Fitting a minibinder to a hydrocarbon binding protein from Bacillaceae

A surface that mixes greasy and charged side chains sets a binder two tasks: to cover the hydrophobic groups, and to leave each charge with water or a partner. The target here, a hydrocarbon binding protein from Bacillaceae, offers such a surface to a 71-residue minibinder with two helices. All structures and changes in binding described here are computed, and none has been checked by measurement.

Target sequence: MSGYEQWKQTSISAFSDFLFRQELLPNLFGKETPFILYWAGKDLARKYPLATMDDVIAFFEHAGWGNLSLLEEKKDSCEFQLDGSLVAMRFDYSGECTFQLEAGFLAQQFEQQKGYVTEAFEQQKRRTKTVLFTVKWDRKDKS

Starting binder sequence: MSDEELLRILEALIRFLRRILKLIRSEEGGGGVSPRRRRRSERRVRRALRRLRRRWRRARRRIRRRRRRRR

Predicted complex (target, then binder):
Amino acid sequence: MSGYEQWKQTSISAFSDFLFRQELLPNLFGKETPFILYWAGKDLARKYPLATMDDVIAFFEHAGWGNLSLLEEKKDSCEFQLDGSLVAMRFDYSGECTFQLEAGFLAQQFEQQKGYVTEAFEQQKRRTKTVLFTVKWDRKDKS
Amino acid sequence: MSDEELLRILEALIRFLRRILKLIRSEEGGGGVSPRRRRRSERRVRRALRRLRRRWRRARRRIRRRRRRRR
Repeated sequence: MSGYEQWKQTSISAFSDFLFRQELLPNLFGKETPFILYWAGKDLARKYPLATMDDVIAFFEHAGWGNLSLLEEKKDSCEFQLDGSLVAMRFDYSGECTFQLEAGFLAQQFEQQKGYVTEAFEQQKRRTKTVLFTVKWDRKDKS
Repeated sequence: MSDEELLRILEALIRFLRRILKLIRSEEGGGGVSPRRRRRSERRVRRALRRLRRRWRRARRRIRRRRRRRR
């Protein structure tokens, strides 16, 4: 059993996530925040390596990042949808939001699982309050 | 919050950004991004790092001035 089971089972308010993501980090890092978060997500994934995509989906739920689902898988790319109540609340907020932390985490998990250099991109779908992640790799660039 | 506490927080954040910068520069840690994205990320992280270092210097000067006035 992992040493984090207590943390996974304990709830915090969405306001705590808002304070960190929308107030504290932008105040500290300014406009650079999304760029820092992408790499921070990759670093986090190195600390929490996951064996399967089902494990990644479960991690998103436990981390409070939302419901992640696979939409399509192609030879050199795949697409995921992120949704959920907290994701919707972030779109309801009038300021900018970023999902670069999640994108970097997802890219690094893919790279660790498949062995190819991998990059991920987010597209925010404000009408449906969802995020599309496009994960791309180059079979010529083994990691 | 005291200036001493602020100094400790800024130092931790500077260490964190230095780790991120190392990851961007490492071929092993930086894999999965285009060269253009890597270079842009490095510039952005360096900019944030300069901001934190300026804040750190200001807090340190305030501490030094308070200590001199006590003497």

Each trial makes one or more mutations in the binder and is compared with the running best, which at first is the starting design.

Q: Does L17G damage binding to the target?

A: It does; predicted binding suffers. Leu17, in the binder's first helix, rests against the target's Phe29 and Ile36, and the glycine variant cannot be placed reliably. Glycine probably costs both hydrophobic contact and helix stability. The starting design stays.

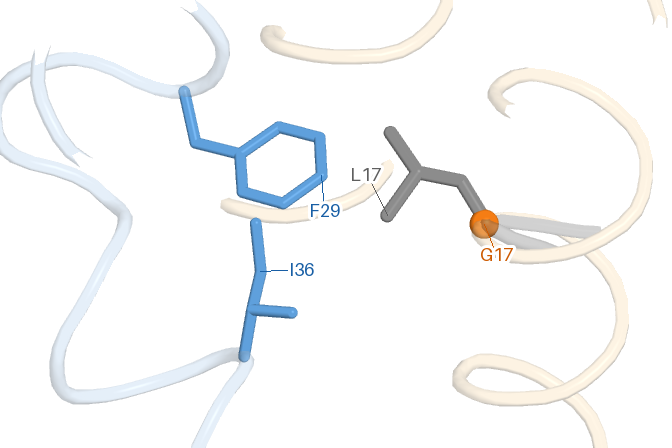
L17G, laid onto the earlier design's pose beside target Phe29 and Ile36, with the old side chain gray, the new residue orange and target residues blue. In every panel, a dashed line is a polar contact in that particular model; the description keeps to bonds found in a majority of the models.

Q: Does the variant with I9L and L23M lose affinity for the target?

A: No, it gains a great deal of predicted affinity and becomes the running best. Binder position 9 has no lasting target contact before or after. Leu23 touches only the target's Asp43, whereas Met23 also reaches Trp39, Lys42 and Arg46. The binder shifts, gaining contacts such as its Ile24 with target Phe35 and losing others, such as its Ile20 with target Ala40. Long, flexible methionine plausibly suits this stretch, but neither mutation is tested alone.

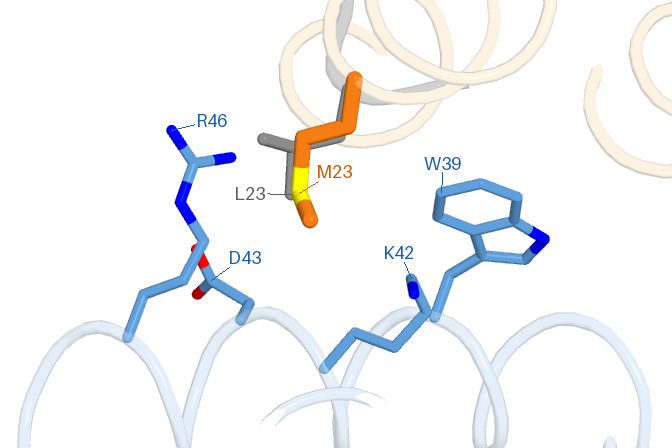
L23M with target Trp39, Lys42, Asp43 and Arg46.

Q: What does I24L do to complex formation?

A: Complex formation is predicted to be strongly disfavoured. Binder Ile24 lies against the target's Phe35 and Trp39, and with leucine no dependable arrangement emerges. The two side chains are isomers, so the fit to these rings seems to depend on where the chain branches. Ile24 stays.

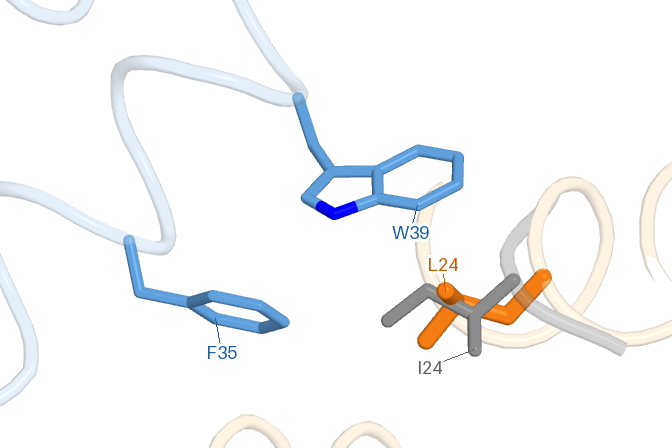
I24L with target Phe35 and Trp39.

Q: Do E27M and G32Y together damage binding?

A: They do; modelled binding weakens, and both are dropped. Binder Glu27 touches target Trp39 and forms salt bridges with Lys42 and Arg46, while methionine keeps only the tryptophan contact. In the binder's loop, tyrosine grazes target Asp141 as glycine does. The bridge from binder Arg37 to target Glu119 also disappears. Lost charge pairing is a likely cause, though the two mutations cannot be separated.

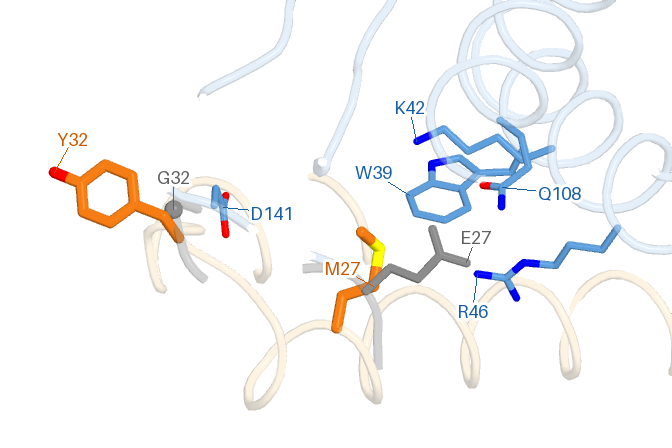
E27M and G32Y with target Trp39, Lys42, Arg46, Gln108 and Asp141.

Q: Does the R51W variant lose affinity?

A: Yes, the predicted loss is large. Arg51, in the binder's second helix, hydrogen bonds to the backbone of target Asn27 and lies along Phe29 and Gly30. The tryptophan variant finds no convincing pose, perhaps because a rigid ring cannot reproduce arginine's reach and polar tip. Arg51 is retained.

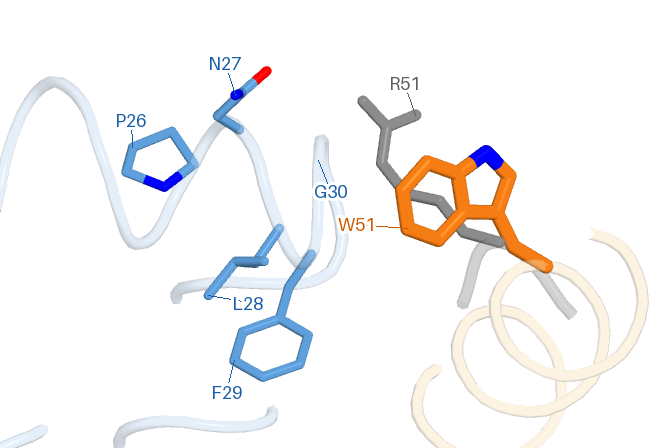
R51W with target Pro26, Asn27, Leu28, Phe29 and Gly30.

Q: How does R44K affect complex formation?

A: It is predicted to leave complex formation about the same. Both side chains lie against the target's Glu32 and Phe35, but only arginine makes a salt bridge to Glu32. That bridge appears dispensable when packing and positive charge remain. The running best keeps Arg44.

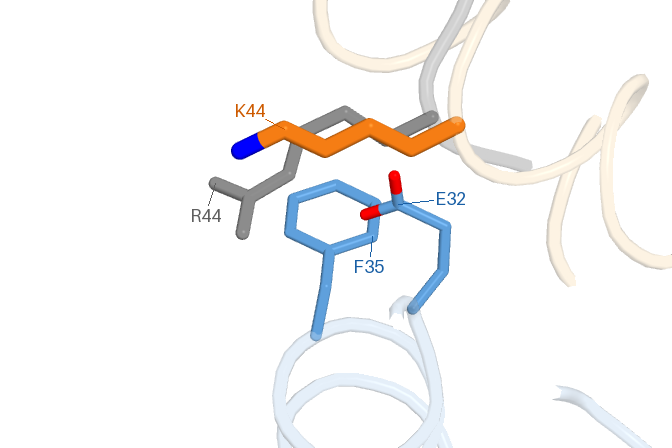
R44K with target Glu32 and Phe35.

Q: Is G32K damaging to binding?

A: It isn't; predicted binding improves, and Lys32 joins the running best. Binder Gly32 only brushes target Asp141, and lysine has no steady partner, so the contacts do not explain the gain. Longer-range attraction or a change in loop flexibility is possible.

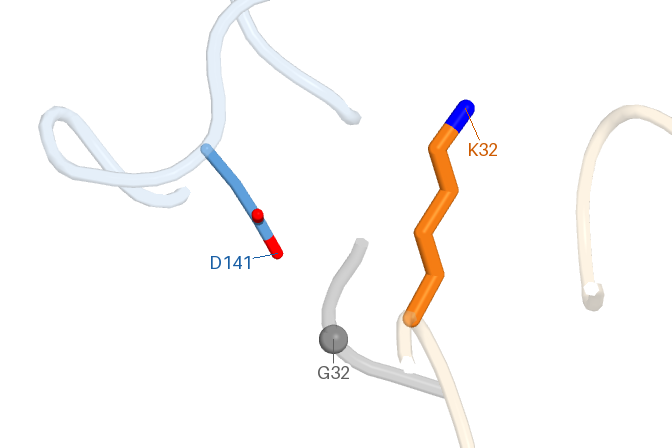
G32K with target Asp141.

Q: Does the F16L variant lose affinity?

A: No, it gains computed affinity, and Leu16 is carried forward. Binder Phe16 sits on target Ala40, while leucine merely skims Asp43. Contacts appear elsewhere, however: the binder's Arg19, Ile20 and Arg55 now press against the target's Asp43, Ala40 and Leu28, respectively. A smaller side chain may let the rest of the binder settle closer.

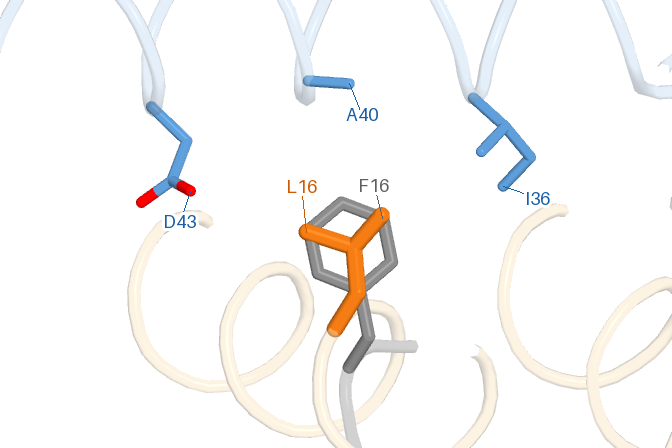
F16L with target Ile36, Ala40 and Asp43.

Q: What outcome does S41F have for complex formation?

A: Complex formation is predicted to be disfavoured. Binder Ser41 touches target Phe35, and phenylalanine adds Trp39. Meanwhile the binder's Ile24 and Glu28 lose their contacts with those rings, and its Arg19 no longer packs against target Asp43. The new ring seems to compete for surface already in use, so Ser41 stays.

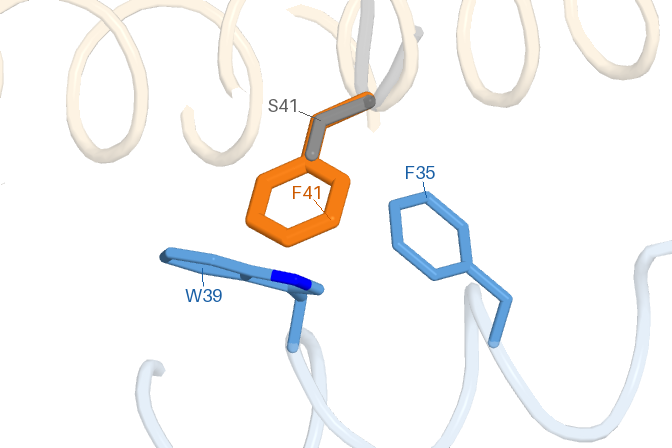
S41F with target Phe35 and Trp39.

Q: Does L52M harm binding?

A: It does; binding is expected to suffer, and Leu52 is kept. Either side chain meets the target's Leu28 and Phe29, so the contacts offer no clear reason. Branched leucine may fit more snugly or give up less freedom on binding.

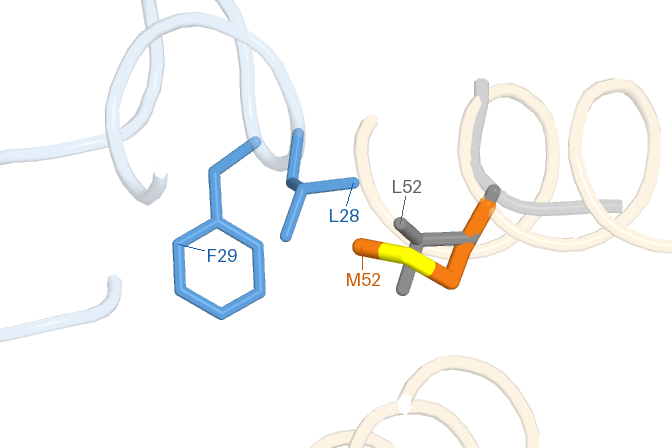
L52M with target Leu28 and Phe29.

Q: Does the E28F variant lose affinity?

A: Yes, affinity is predicted to fall. Binder Glu28 leans on target Trp39, and phenylalanine does the same without finding another partner. The contacts leave the loss unexplained, although glutamate's charge may be useful in so positive a binder. Glu28 remains.

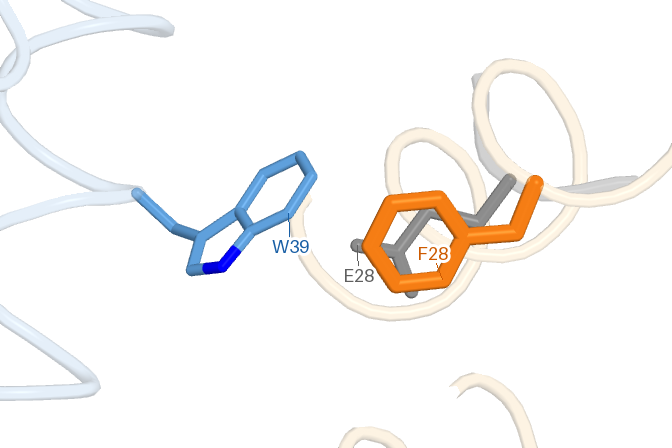
E28F with target Trp39.

Q: How does complex formation respond to R19Y?

A: It is predicted to be strongly disfavoured. Tyrosine still touches target Asp43 but cannot replace arginine's salt bridge. The binder's Ile20, Met23 and Arg55 also lose contact with the target's Ala40, Arg46 and Leu28, respectively. The charge pair probably helps to seat the whole binder, and Arg19 stays.

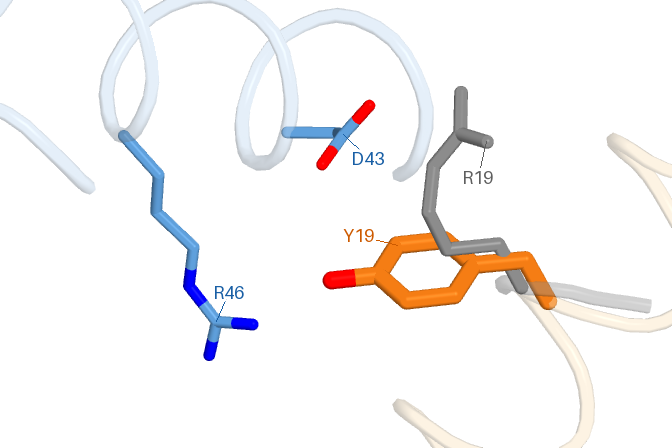
R19Y with target Asp43 and Arg46.

Q: Do E28I and A48M together damage binding?

A: They do; predicted binding suffers badly, and neither is kept. Binder Ile28 lacks glutamate's contact with target Trp39. Binder Ala48 touches only target Ile36, while methionine extends to Phe29 and Glu32 as well. Although the binder's Lys32 now meets target Asp141, its Ile20, Ile24 and Val45 all lose hydrophobic contacts. Methionine may wedge the surfaces apart, but either mutation could be responsible.

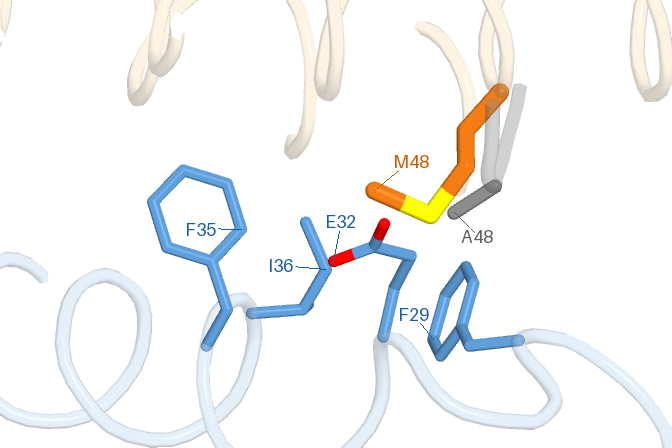
A48M with target Phe29, Glu32, Phe35 and Ile36.

Q: Does the variant with L6Y and L17V lose affinity?

A: Yes, modelled affinity drops, and the running best is unchanged. Binder Tyr6 reaches target Leu28, where Leu6 has no steady contact, but binder Arg55 loses its packing there. Val17 scarcely reaches the target's Phe29 and Ile36, which leucine covers. Too short a side chain would agree with L17G, though L6Y may contribute.

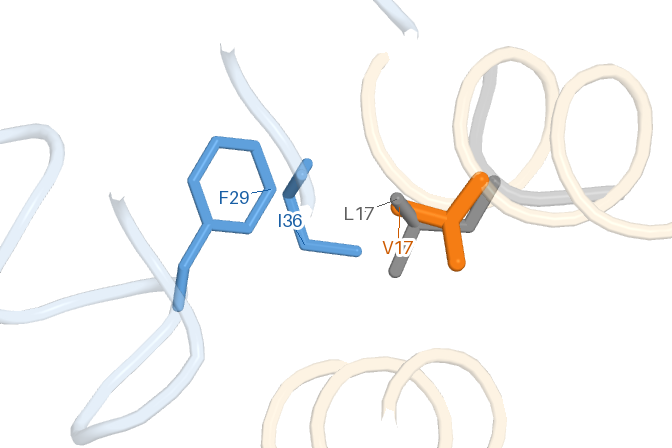
L17V with target Phe29 and Ile36.

Q: What does R51E do to complex formation?

A: Complex formation is predicted to be disfavoured. In the running best, Arg51 hydrogen bonds to the backbone of target Asn27 and Leu28 and rests on Phe29 and Gly30. Glutamate makes only a glancing contact with Leu28. It is shorter and cannot donate hydrogen bonds to backbone carbonyls, which likely explains the loss. Arg51 stays.

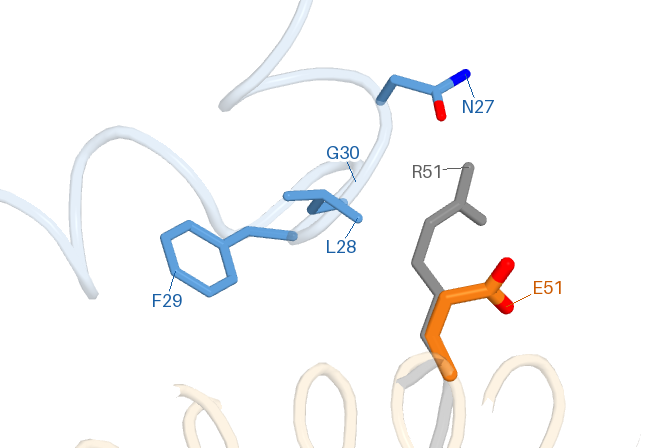
R51E with target Asn27, Leu28, Phe29 and Gly30.

Q: Is binding damaged by S41F combined with R55K?

A: It is; computed binding weakens, and both are discarded. Binder Phe41 again adds target Trp39 to Phe35, with the same losses elsewhere as before. Lys55 keeps arginine's contact with target Leu28 but gives up the hydrogen bonds and packing with Asn27. Since S41F is unfavourable alone, the cost of R55K, if any, is unclear.

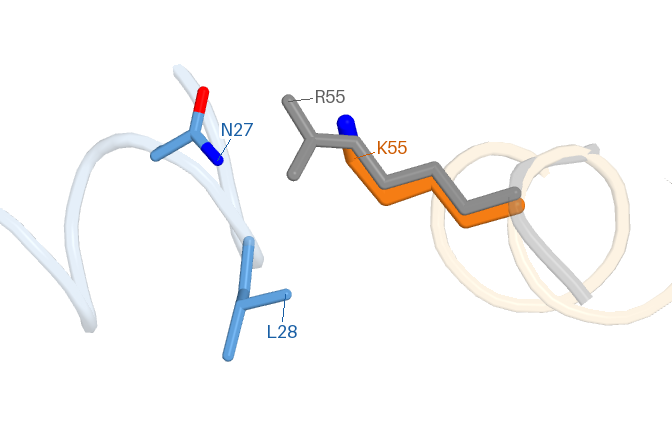
R55K with target Asn27 and Leu28.

Q: Does the L17E variant lose affinity?

A: Yes, predicted affinity falls sharply. Glutamate keeps leucine's contact with target Phe29 but loses Ile36, and binder Arg19 stops packing against target Asp43. Pressing a charge against hydrophobic side chains probably strips away its water with nothing in return. Leu17 is retained.

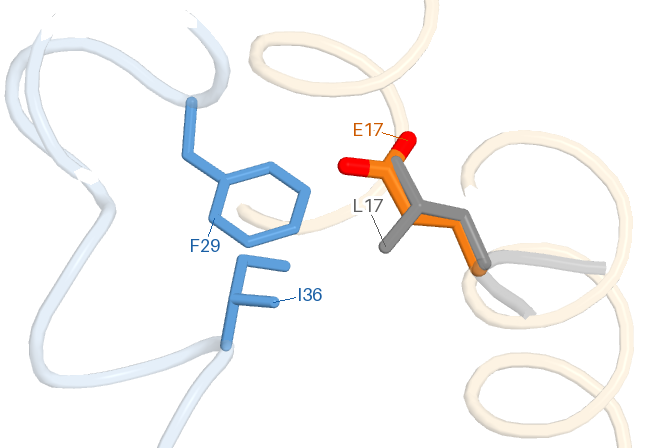
L17E with target Phe29 and Ile36.

Q: How do L17E and R51Q together affect complex formation?

A: Complex formation is predicted to be strongly disfavoured, and neither is adopted. The mutations alter both the binder's hydrophobic contact with target Phe29 and Ile36 and its hydrogen bond donor to the Asn27 and Leu28 backbone. No trustworthy pose results. L17E alone already brings a large predicted loss, so this says little about glutamine.

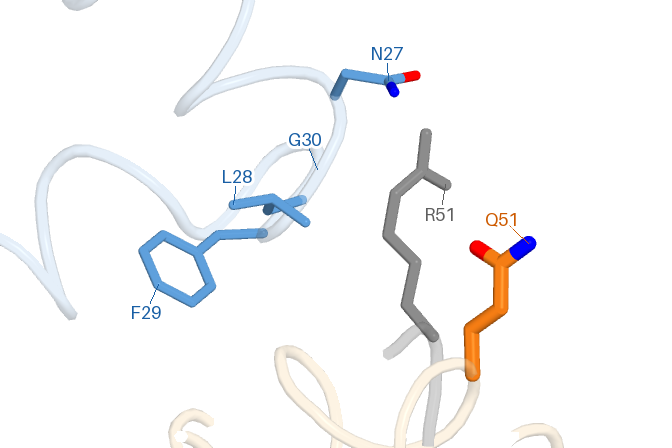
R51Q with target Asn27, Leu28, Phe29 and Gly30.

The best design overall carries I9L, F16L, L23M and G32K. It is predicted to bind far better than the starting design, and its interface is modelled with confidence.

Final binder sequence: MSDEELLRLLEALIRLLRRILKMIRSEEGGGKVSPRRRRRSERRVRRALRRLRRRWRRARRRIRRRRRRRR

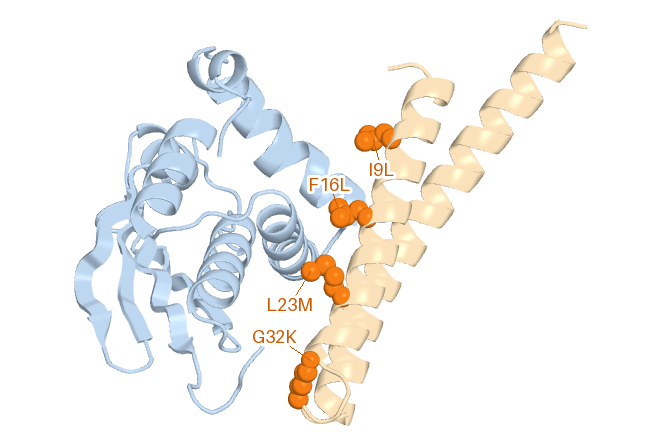
The whole final complex, with the target pale blue, the binder pale orange and the side chains that differ from the start as orange spheres.

The predictions favour a binder that covers the target's Leu28, Phe29, Phe35, Ile36 and Trp39 with closely fitted aliphatic side chains. On the binder, that means leucine at 17 and 52 and isoleucine at 24, and at 24 and 52 even a similar residue does worse. Leucine is preferred to phenylalanine at 16. Methionine at 23 spans the target's Trp39 and its charged neighbours, although its benefit is seen only together with I9L.

Around this core, the predictions favour complementary polar groups: binder Arg19 for target Asp43, binder Arg51 for the backbone of target Asn27 and Leu28, and, less certainly, binder Glu27 for target Lys42 and Arg46. Binder position 44 accepts arginine or lysine, while glutamate at 28 and lysine at 32 are preferred for reasons the contacts do not reveal.

The changes to avoid, by these predictions, are removing the side chain or adding a negative charge at binder position 17, replacing the arginines at 19 and 51, and adding bulk at 41 and possibly 48. On this target, a larger side chain can gain contacts of its own while costing its neighbours theirs.